The target was a DUF7793 domain-containing protein from a Bacteroidota bacterium.

Target sequence: MEIYFENEYVTVGYIKELNAVTQIWKEFKIISLENYQLAFMKSQELQKQKKAETFLPDTRKQGIINPEQRKWLINESFPKAVKIGMKRIVVIADMNVFKRYYLNTLMASINKFKIPFKIFSDEEKAHQWIKKLDKNL

Starting binder, a 68-residue minibinder: NIKELRNELLIMLEKAFKKAEKEGNEELIEYLKPVFDYVEIIAEKEPDKEKVLKKFEKYRKKLKEILS

A model of the two together, with the target as the first chain:
């Protein structure tokens, strides 16, 4: 992984073999809107630079995301990422009931962008799914 | 304020969901889903902020009982 940006909340990097921009979220309870936005702004800078088509957030340690953050993500961040060239979102998440319910709500909200949204609990399975798409292209 | 109470409720909801899952309490999980929907989604669209506060305090009390 080529590291592009890192702070106390997240590492943003590029995985060449996947052509993916990854976010590796760190443990926190609450994050400010400004710090949440910064992570996605850095991800989109890297996406544009690398012409990456896959967004791969690892949210296994990620803290609480509130409605203000989710609303910004859906209405501002993802539309911009799609316009720049994001073609799929692959999430690595702990699959407890809370996370499953939250992520299903998010997936329903972004379905309008008509891009694949996949959730895995296993990092290796997520990587294998991405590589399978490249072989078929 | 409403934002701080919402953050508190979301933390309590995560704990309550985890407790319910650990105990196999499917009835509690089904109760918690609409509470999460209100706190995360519906309350944001409600113009009557007094109504939001009253519902938030009601859910805070109930979640506190669940987690006690």
């Amino acid at each position: 992984m080529e590291i592009y940006f890192e702070n106390e909340y997240v590492t943003v990097g590029y995985i060449k073999e996947l052509n993916a921009v990854t976010q590796i979220w760190k443990e926190f309870k609450i994050i400010s809107l400004e710090n949440y936005q910064l992570a996605f702004m850095k991800s989109q800078e890297l996406q544009k630079q690398k012409k990456a088509e896959t967004f791969l957030p690892d949210t296994r340690k990620q803290g609480i995301i509130n409605p203000e953050q989710r609303k910004w993500l859906i209405n501002e961040s993802f539309p911009k990422a799609v316009k720049i060239g994001m073609k799929r979102i692959v999430v690595i998440a702990d699959m407890n009931v809370f996370k499953r319910y939250y992520l299903n709500t998010l997936m329903a909200s972004i379905n309008k962008f008509k891009i694949p949204f996949k959730i895995f609990s296993d990092e290796e399975k997520a990587h294998q799914w991405i590589k399978k798409l490249d072989k078929n292209l | 304020n409403i934002k701080e109470l919402r953050n508190e409720l979301l933390i309590m909801l995560e704990k309550a969901f985890k407790k319910a899952e650990k105990e196999g309490n499917e009835e509690l999980i089904e109760y918690l889903k609409p509470v999460f929907d209100y706190v995360e989604i519906i309350a944001e669209k409600e113009p009557d902020k007094e109504k939001v506060l009253k519902k938030f305090e009601k859910y805070r009390k109930k979640l506190k009982e669940i987690l006690s």

All structures and effects described here were computed, and none was measured by experiment.

## Round 1: Leu10→Arg + Glu40→Leu

In the starting binder, the first template, Leu10 rested against target Ile64 and Asn66. Glu40 touched target Pro67 and held Arg70 through a salt bridge and a backbone hydrogen bond. The variant was annotated as affinity-lowering in the prediction and was dropped. It could not be placed reliably on the target. Either a new charge beside Ile64 or the loss of the salt bridge could have been responsible.

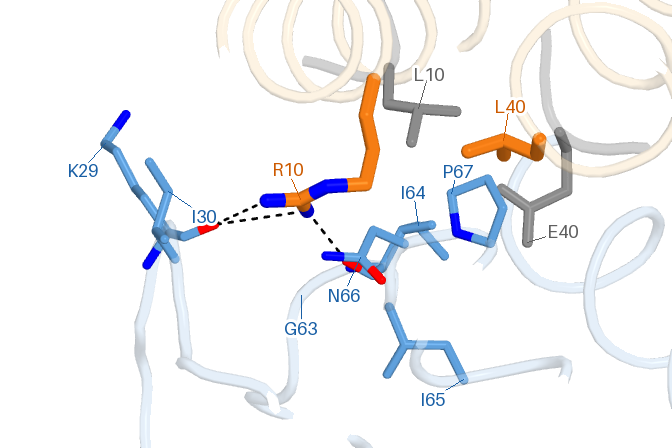
Leu10→Arg + Glu40→Leu near target Ile64, Asn66 and Pro67, with old side chains gray, new ones orange and target residues blue. In every panel, a dashed line is a polar contact in that particular model; the text goes by what most predictions agree on, which may be fewer bonds.

## Round 2: Glu21→Arg + Asp37→Ser

Binder Glu21 lay against target Asn96 and Val97, hydrogen-bonding to the Val97 backbone, while Asp37 touched and hydrogen-bonded to target Tyr101. The computed verdict was reduced binding, and the template stayed. The binding mode became uncertain. Each substitution removed a carboxylate that had made a hydrogen bond, but their effects could not be separated.

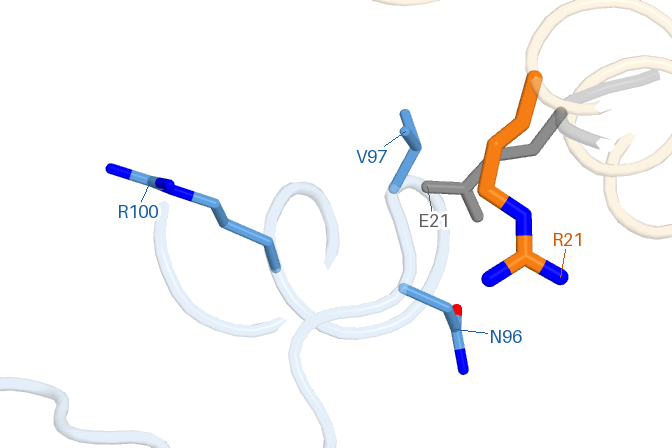
Glu21→Arg beside target Asn96, Val97 and Arg100.

## Round 3: Glu14→Lys

Glu14, in the binder's first helix, leaned on target Ile64 and Phe98. The predicted consequence was preserved binding, and the substitution was not adopted. Lysine touched the same residues, suggesting that these hydrophobic partners responded to the aliphatic stem of the side chain more than to its charge.

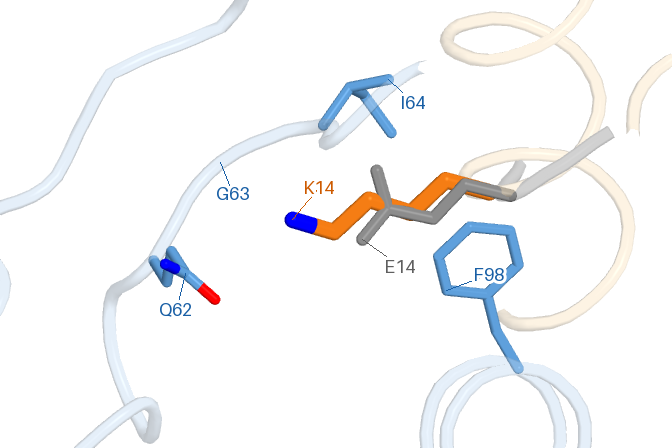
Glu14→Lys with target Ile64 and Phe98.

## Round 4: Lys3→Asp + Phe17→Ala

Binder Lys3 only grazed target Glu68, whereas Phe17 sat against target Val97 and Phe98. The pair was annotated as lowering predicted affinity and was discarded. No dependable complex emerged. Removing the ring from a hydrophobic patch was a plausible cause, although an aspartate near Glu68 might also have contributed.

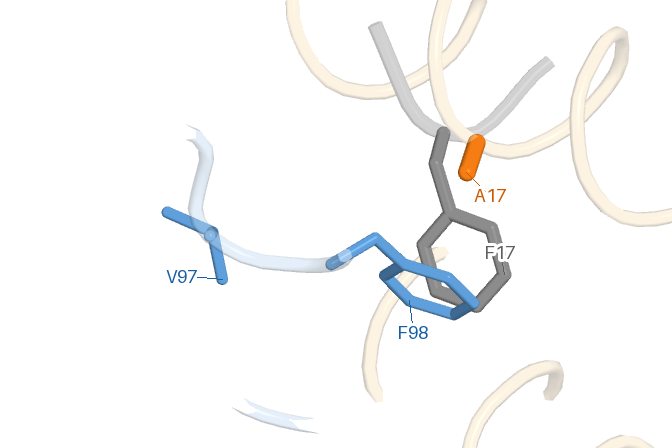
Phe17→Ala facing target Val97 and Phe98.

## Round 5: Ile42→Lys

Ile42, in the binder's second helix, made no lasting contact with the target. The modelled verdict was unchanged binding, so isoleucine remained. Lysine also stayed clear of the target, which probably explained why such different chemistry was tolerated.

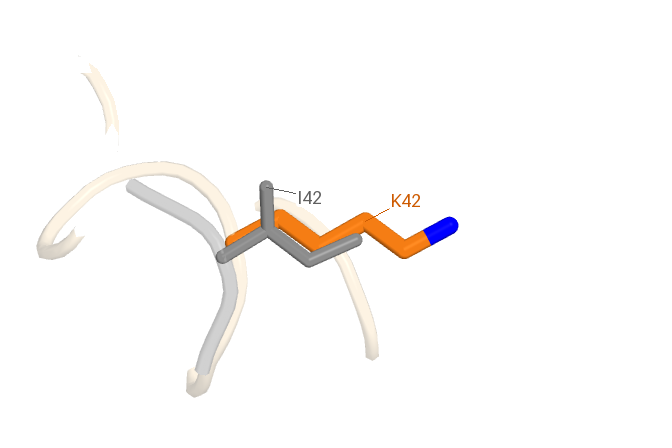
Ile42→Lys, with no target residue near enough to be drawn.

## Round 6: Leu13→Ile

Leu13 of the binder's first helix just brushed target Phe98. The predicted consequence was strengthened binding, and this variant became the template. Isoleucine made equally faint contact with Phe98, so the contacts did not explain the gain.

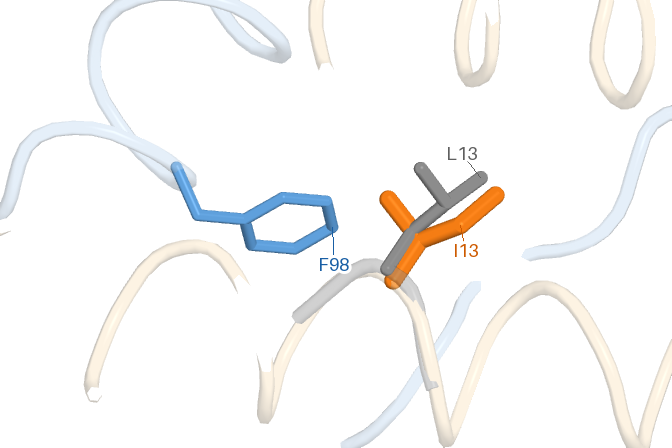
Leu13→Ile near target Phe98.

## Round 7: Leu10→Phe + Glu21→Gln

Binder Leu10 contacted target Ile64 and Asn66, and Glu21 contacted target Asn96 and Val97, with a hydrogen bond to the latter's backbone. The variant was annotated as strongly affinity-lowering in the model and was not kept. Its position on the target was unresolved. The ring may have crowded the loop bearing Ile64, or the neutral amide may have been a poorer hydrogen-bond partner than the carboxylate.

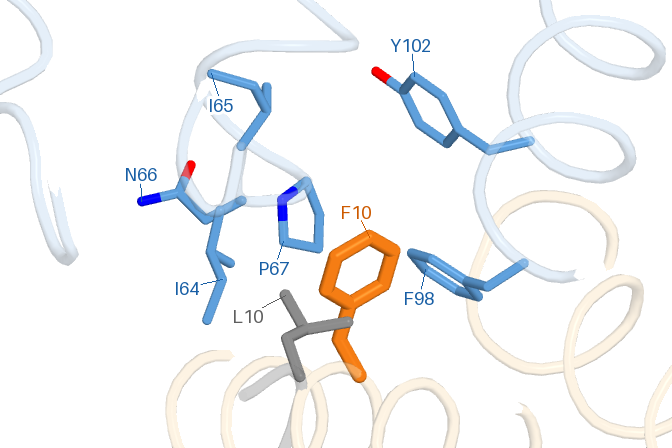
Leu10→Phe among target Ile64, Asn66, Pro67, Phe98 and Tyr102.

## Round 8: Lys3→Glu

In the current template, Lys3, near the binder's amino terminus, touched target Glu68 and formed a salt bridge with it. The computed verdict was essentially unchanged binding, and lysine was retained. Glutamate had no persistent target contact. The ion pair apparently contributed little, as is common for bridges exposed to water.

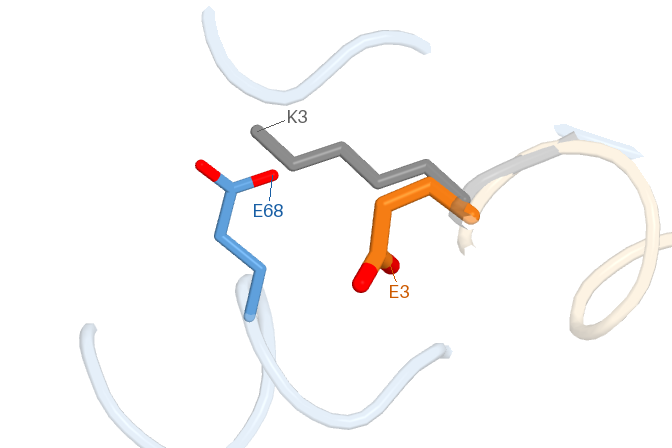
Lys3→Glu beside target Glu68.

## Round 9: Glu14→Ser

Binder Glu14 still lay across target Ile64 and Phe98. The expected consequence was weakened binding, and the template was left alone. The model gave no trustworthy arrangement of the two proteins. Serine presumably lacked the reach that let both glutamate and lysine cover these hydrophobic residues.

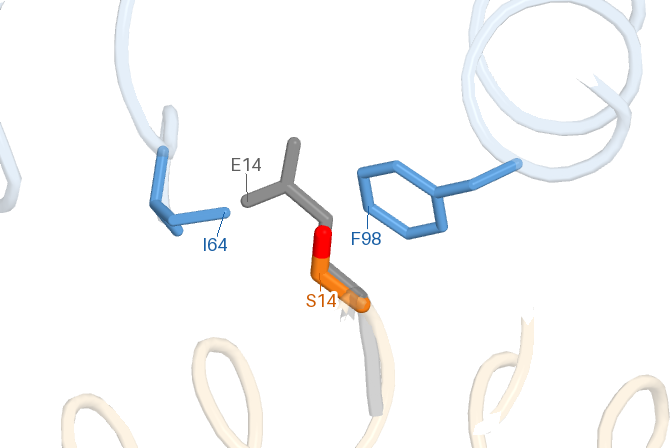
Glu14→Ser opposite target Ile64 and Phe98.

## Round 10: Glu14→Asn

This substitution again replaced the binder glutamate lying on target Ile64 and Phe98. It was annotated as sharply lowering predicted affinity and was set aside. Docking was again uncertain. Like serine, asparagine is short and polar, consistent with a need for a longer stem. Its poor helix propensity might have added to the cost.

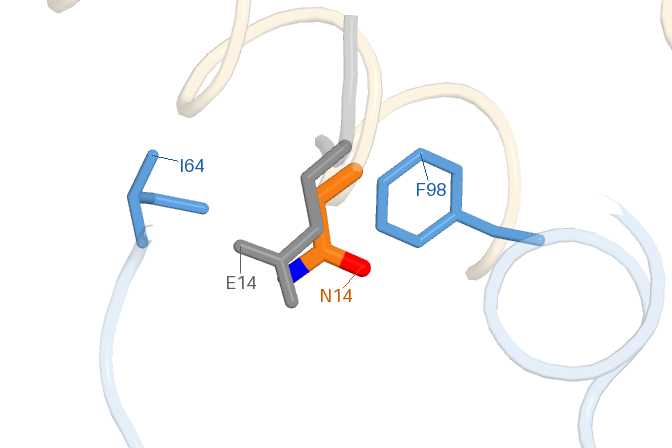
Glu14→Asn next to target Ile64 and Phe98.

## Round 11: Glu40→Trp

Glu40, in the binder's second helix, touched target Pro67 and formed a salt bridge with target Arg70. The predicted verdict was greatly improved binding, and the variant became the template.

Tryptophan nestled against target Pro67, Arg70, Tyr102, Thr105 and Leu106. It hydrogen-bonded to the backbone of target Ile65 and also made a backbone hydrogen bond with Arg70. Elsewhere, binder Arg6 gained a salt bridge to target Glu68, while binder Glu44 came close to that same negative charge.

The indole probably filled a largely nonpolar recess that glutamate had left vacant, with its ring NH available to pair with the backbone. These gains appeared to outweigh the lost ion pair. The leucine of round 1 offered neither that breadth nor a side-chain donor, though it was never tried alone.

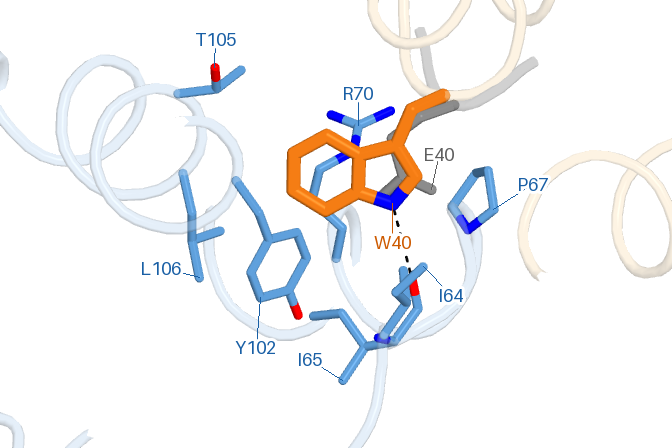
Glu40→Trp among target Ile65, Pro67, Arg70, Tyr102, Thr105 and Leu106.

## Round 12: Glu14→Lys

In the template carrying Trp40, binder Glu14 continued to touch target Ile64 and Phe98. The modelled consequence was preserved binding, and glutamate stayed. Lysine kept both partners, as in round 3, supporting the inference that length mattered here more than the sign of the charge.

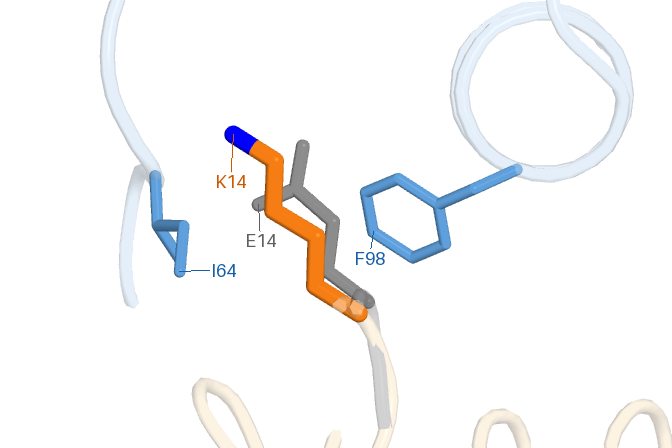
Glu14→Lys alongside target Ile64 and Phe98.

## Round 13: Asn7→Asp + Phe17→Met

Binder Asn7 made only glancing contact with target Asn66, and Phe17 covered target Val97 and Phe98. The variant was annotated as affinity-enhancing in the prediction, and both substitutions entered the template. Asp7 hydrogen-bonded to Asn66, while Met17 kept the hydrophobic contacts of phenylalanine. A carboxylate is a good acceptor for an amide, and flexible methionine can adapt to a nonpolar surface, so either or both could have helped.

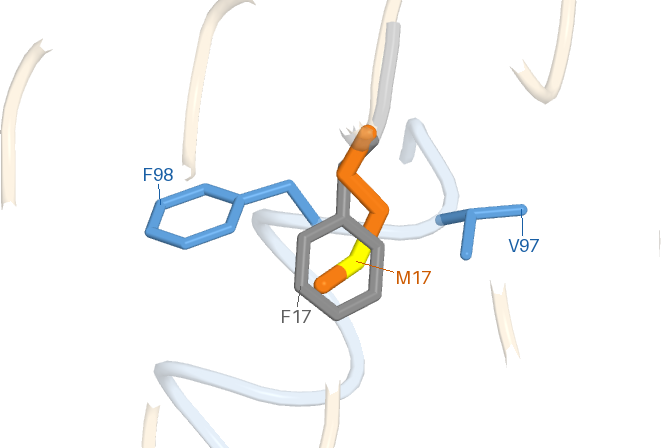
Phe17→Met against target Val97 and Phe98.

## Round 14: Leu10→Thr

Leu10, in the binder's first helix, was seated on target Ile64 and Asn66. The computed verdict was severely reduced binding, and leucine was kept.

Threonine touched Ile64 but no longer Asn66. Binder Trp40 lost its hydrogen bonds with target Ile65 and Arg70, and binder Glu21 lost contact with target Asn96. New contacts formed from binder Ile11, Ile13 and Trp40 to target Ile64, Phe98 and Asn66, respectively, but evidently did not compensate. Leucine's size and shape probably set how the binder sat against the loop, which would also fit the losses in the paired variants carrying arginine or phenylalanine here.

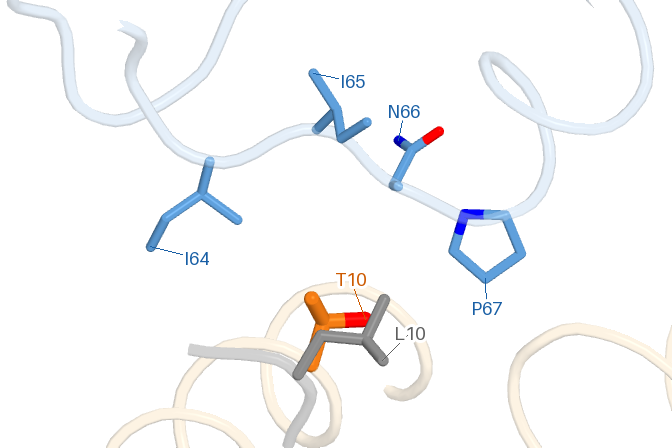
Leu10→Thr at the target loop bearing Ile64, Ile65 and Asn66.

## Round 15: Val39→Ala

Val39, in the binder's second helix, scarcely reached target Pro67. The predicted consequence was weakened binding, so valine remained. Alanine kept that marginal contact, while binder Lys3 and Ile11 gained contacts with target Glu68 and Ile30, respectively. These changes did not account for the loss, which might have reflected looser packing within the binder.

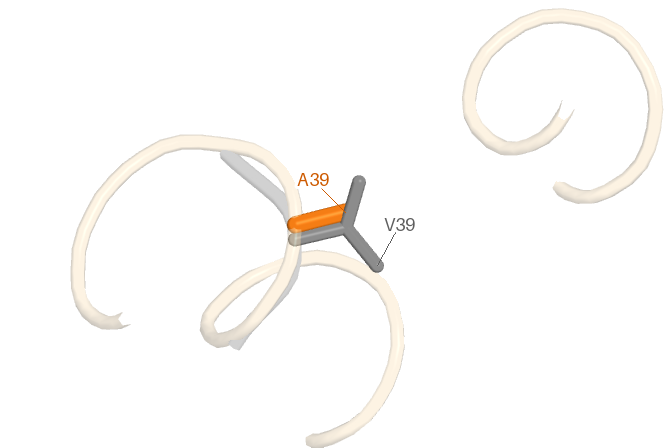
Val39→Ala, with no target residue close enough to be shown.

## Round 16: Ile11→Leu

Binder Ile11 lightly touched target Ile30 and Ile64. The substitution was annotated as affinity-preserving in the model and was not carried forward. Leucine settled against Ile30, suggesting that this edge of the interface accepted either isomer.

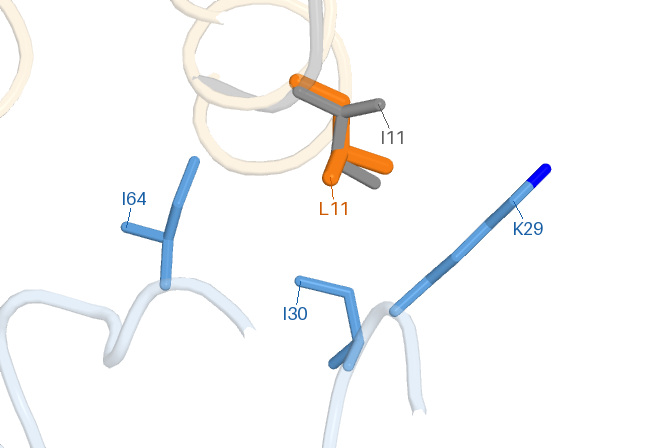
Ile11→Leu near target Lys29, Ile30 and Ile64.

## The final design and the target's preferences

The best design combined Asn7→Asp + Leu13→Ile + Phe17→Met + Glu40→Trp. It was predicted to bind far better than the starting binder, through a confidently modelled interface.

Final sequence: NIKELRDELLIMIEKAMKKAEKEGNEELIEYLKPVFDYVWIIAEKEPDKEKVLKKFEKYRKKLKEILS

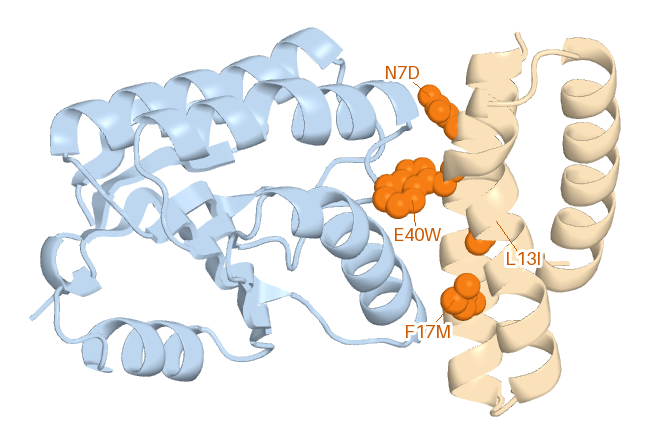
The final complex, with the target pale blue, the binder pale orange and the side chains that differ from the start as orange spheres.

The predictions favored, above all, tryptophan at binder position 40, lying among target Pro67, Arg70, Tyr102, Thr105 and Leu106 and hydrogen-bonding to the Ile65 backbone. On the binder's first helix, they favored leucine at 10 against target Ile64 and Asn66, and a long side chain of either charge at 14 across target Ile64 and Phe98. Methionine at 17, on target Val97 and Phe98, and aspartate at 7, bonded to target Asn66, were favored as a pair. Isoleucine at 13 and valine at 39 were preferred for reasons the contacts left unclear.

Binder Glu21 and Asp37 supplied hydrogen bonds to the target's Val97 backbone and Tyr101, and were replaced only in pairs that lowered predicted binding. Binder Phe36, against target Phe98, Tyr101 and Tyr102, was never varied. Positions 3, 11 and 42 tolerated the single substitutions tried. The predictions argued most clearly against threonine at 10, short polar residues at 14 and alanine at 39, and more tentatively against arginine or phenylalanine at 10 and alanine at 17.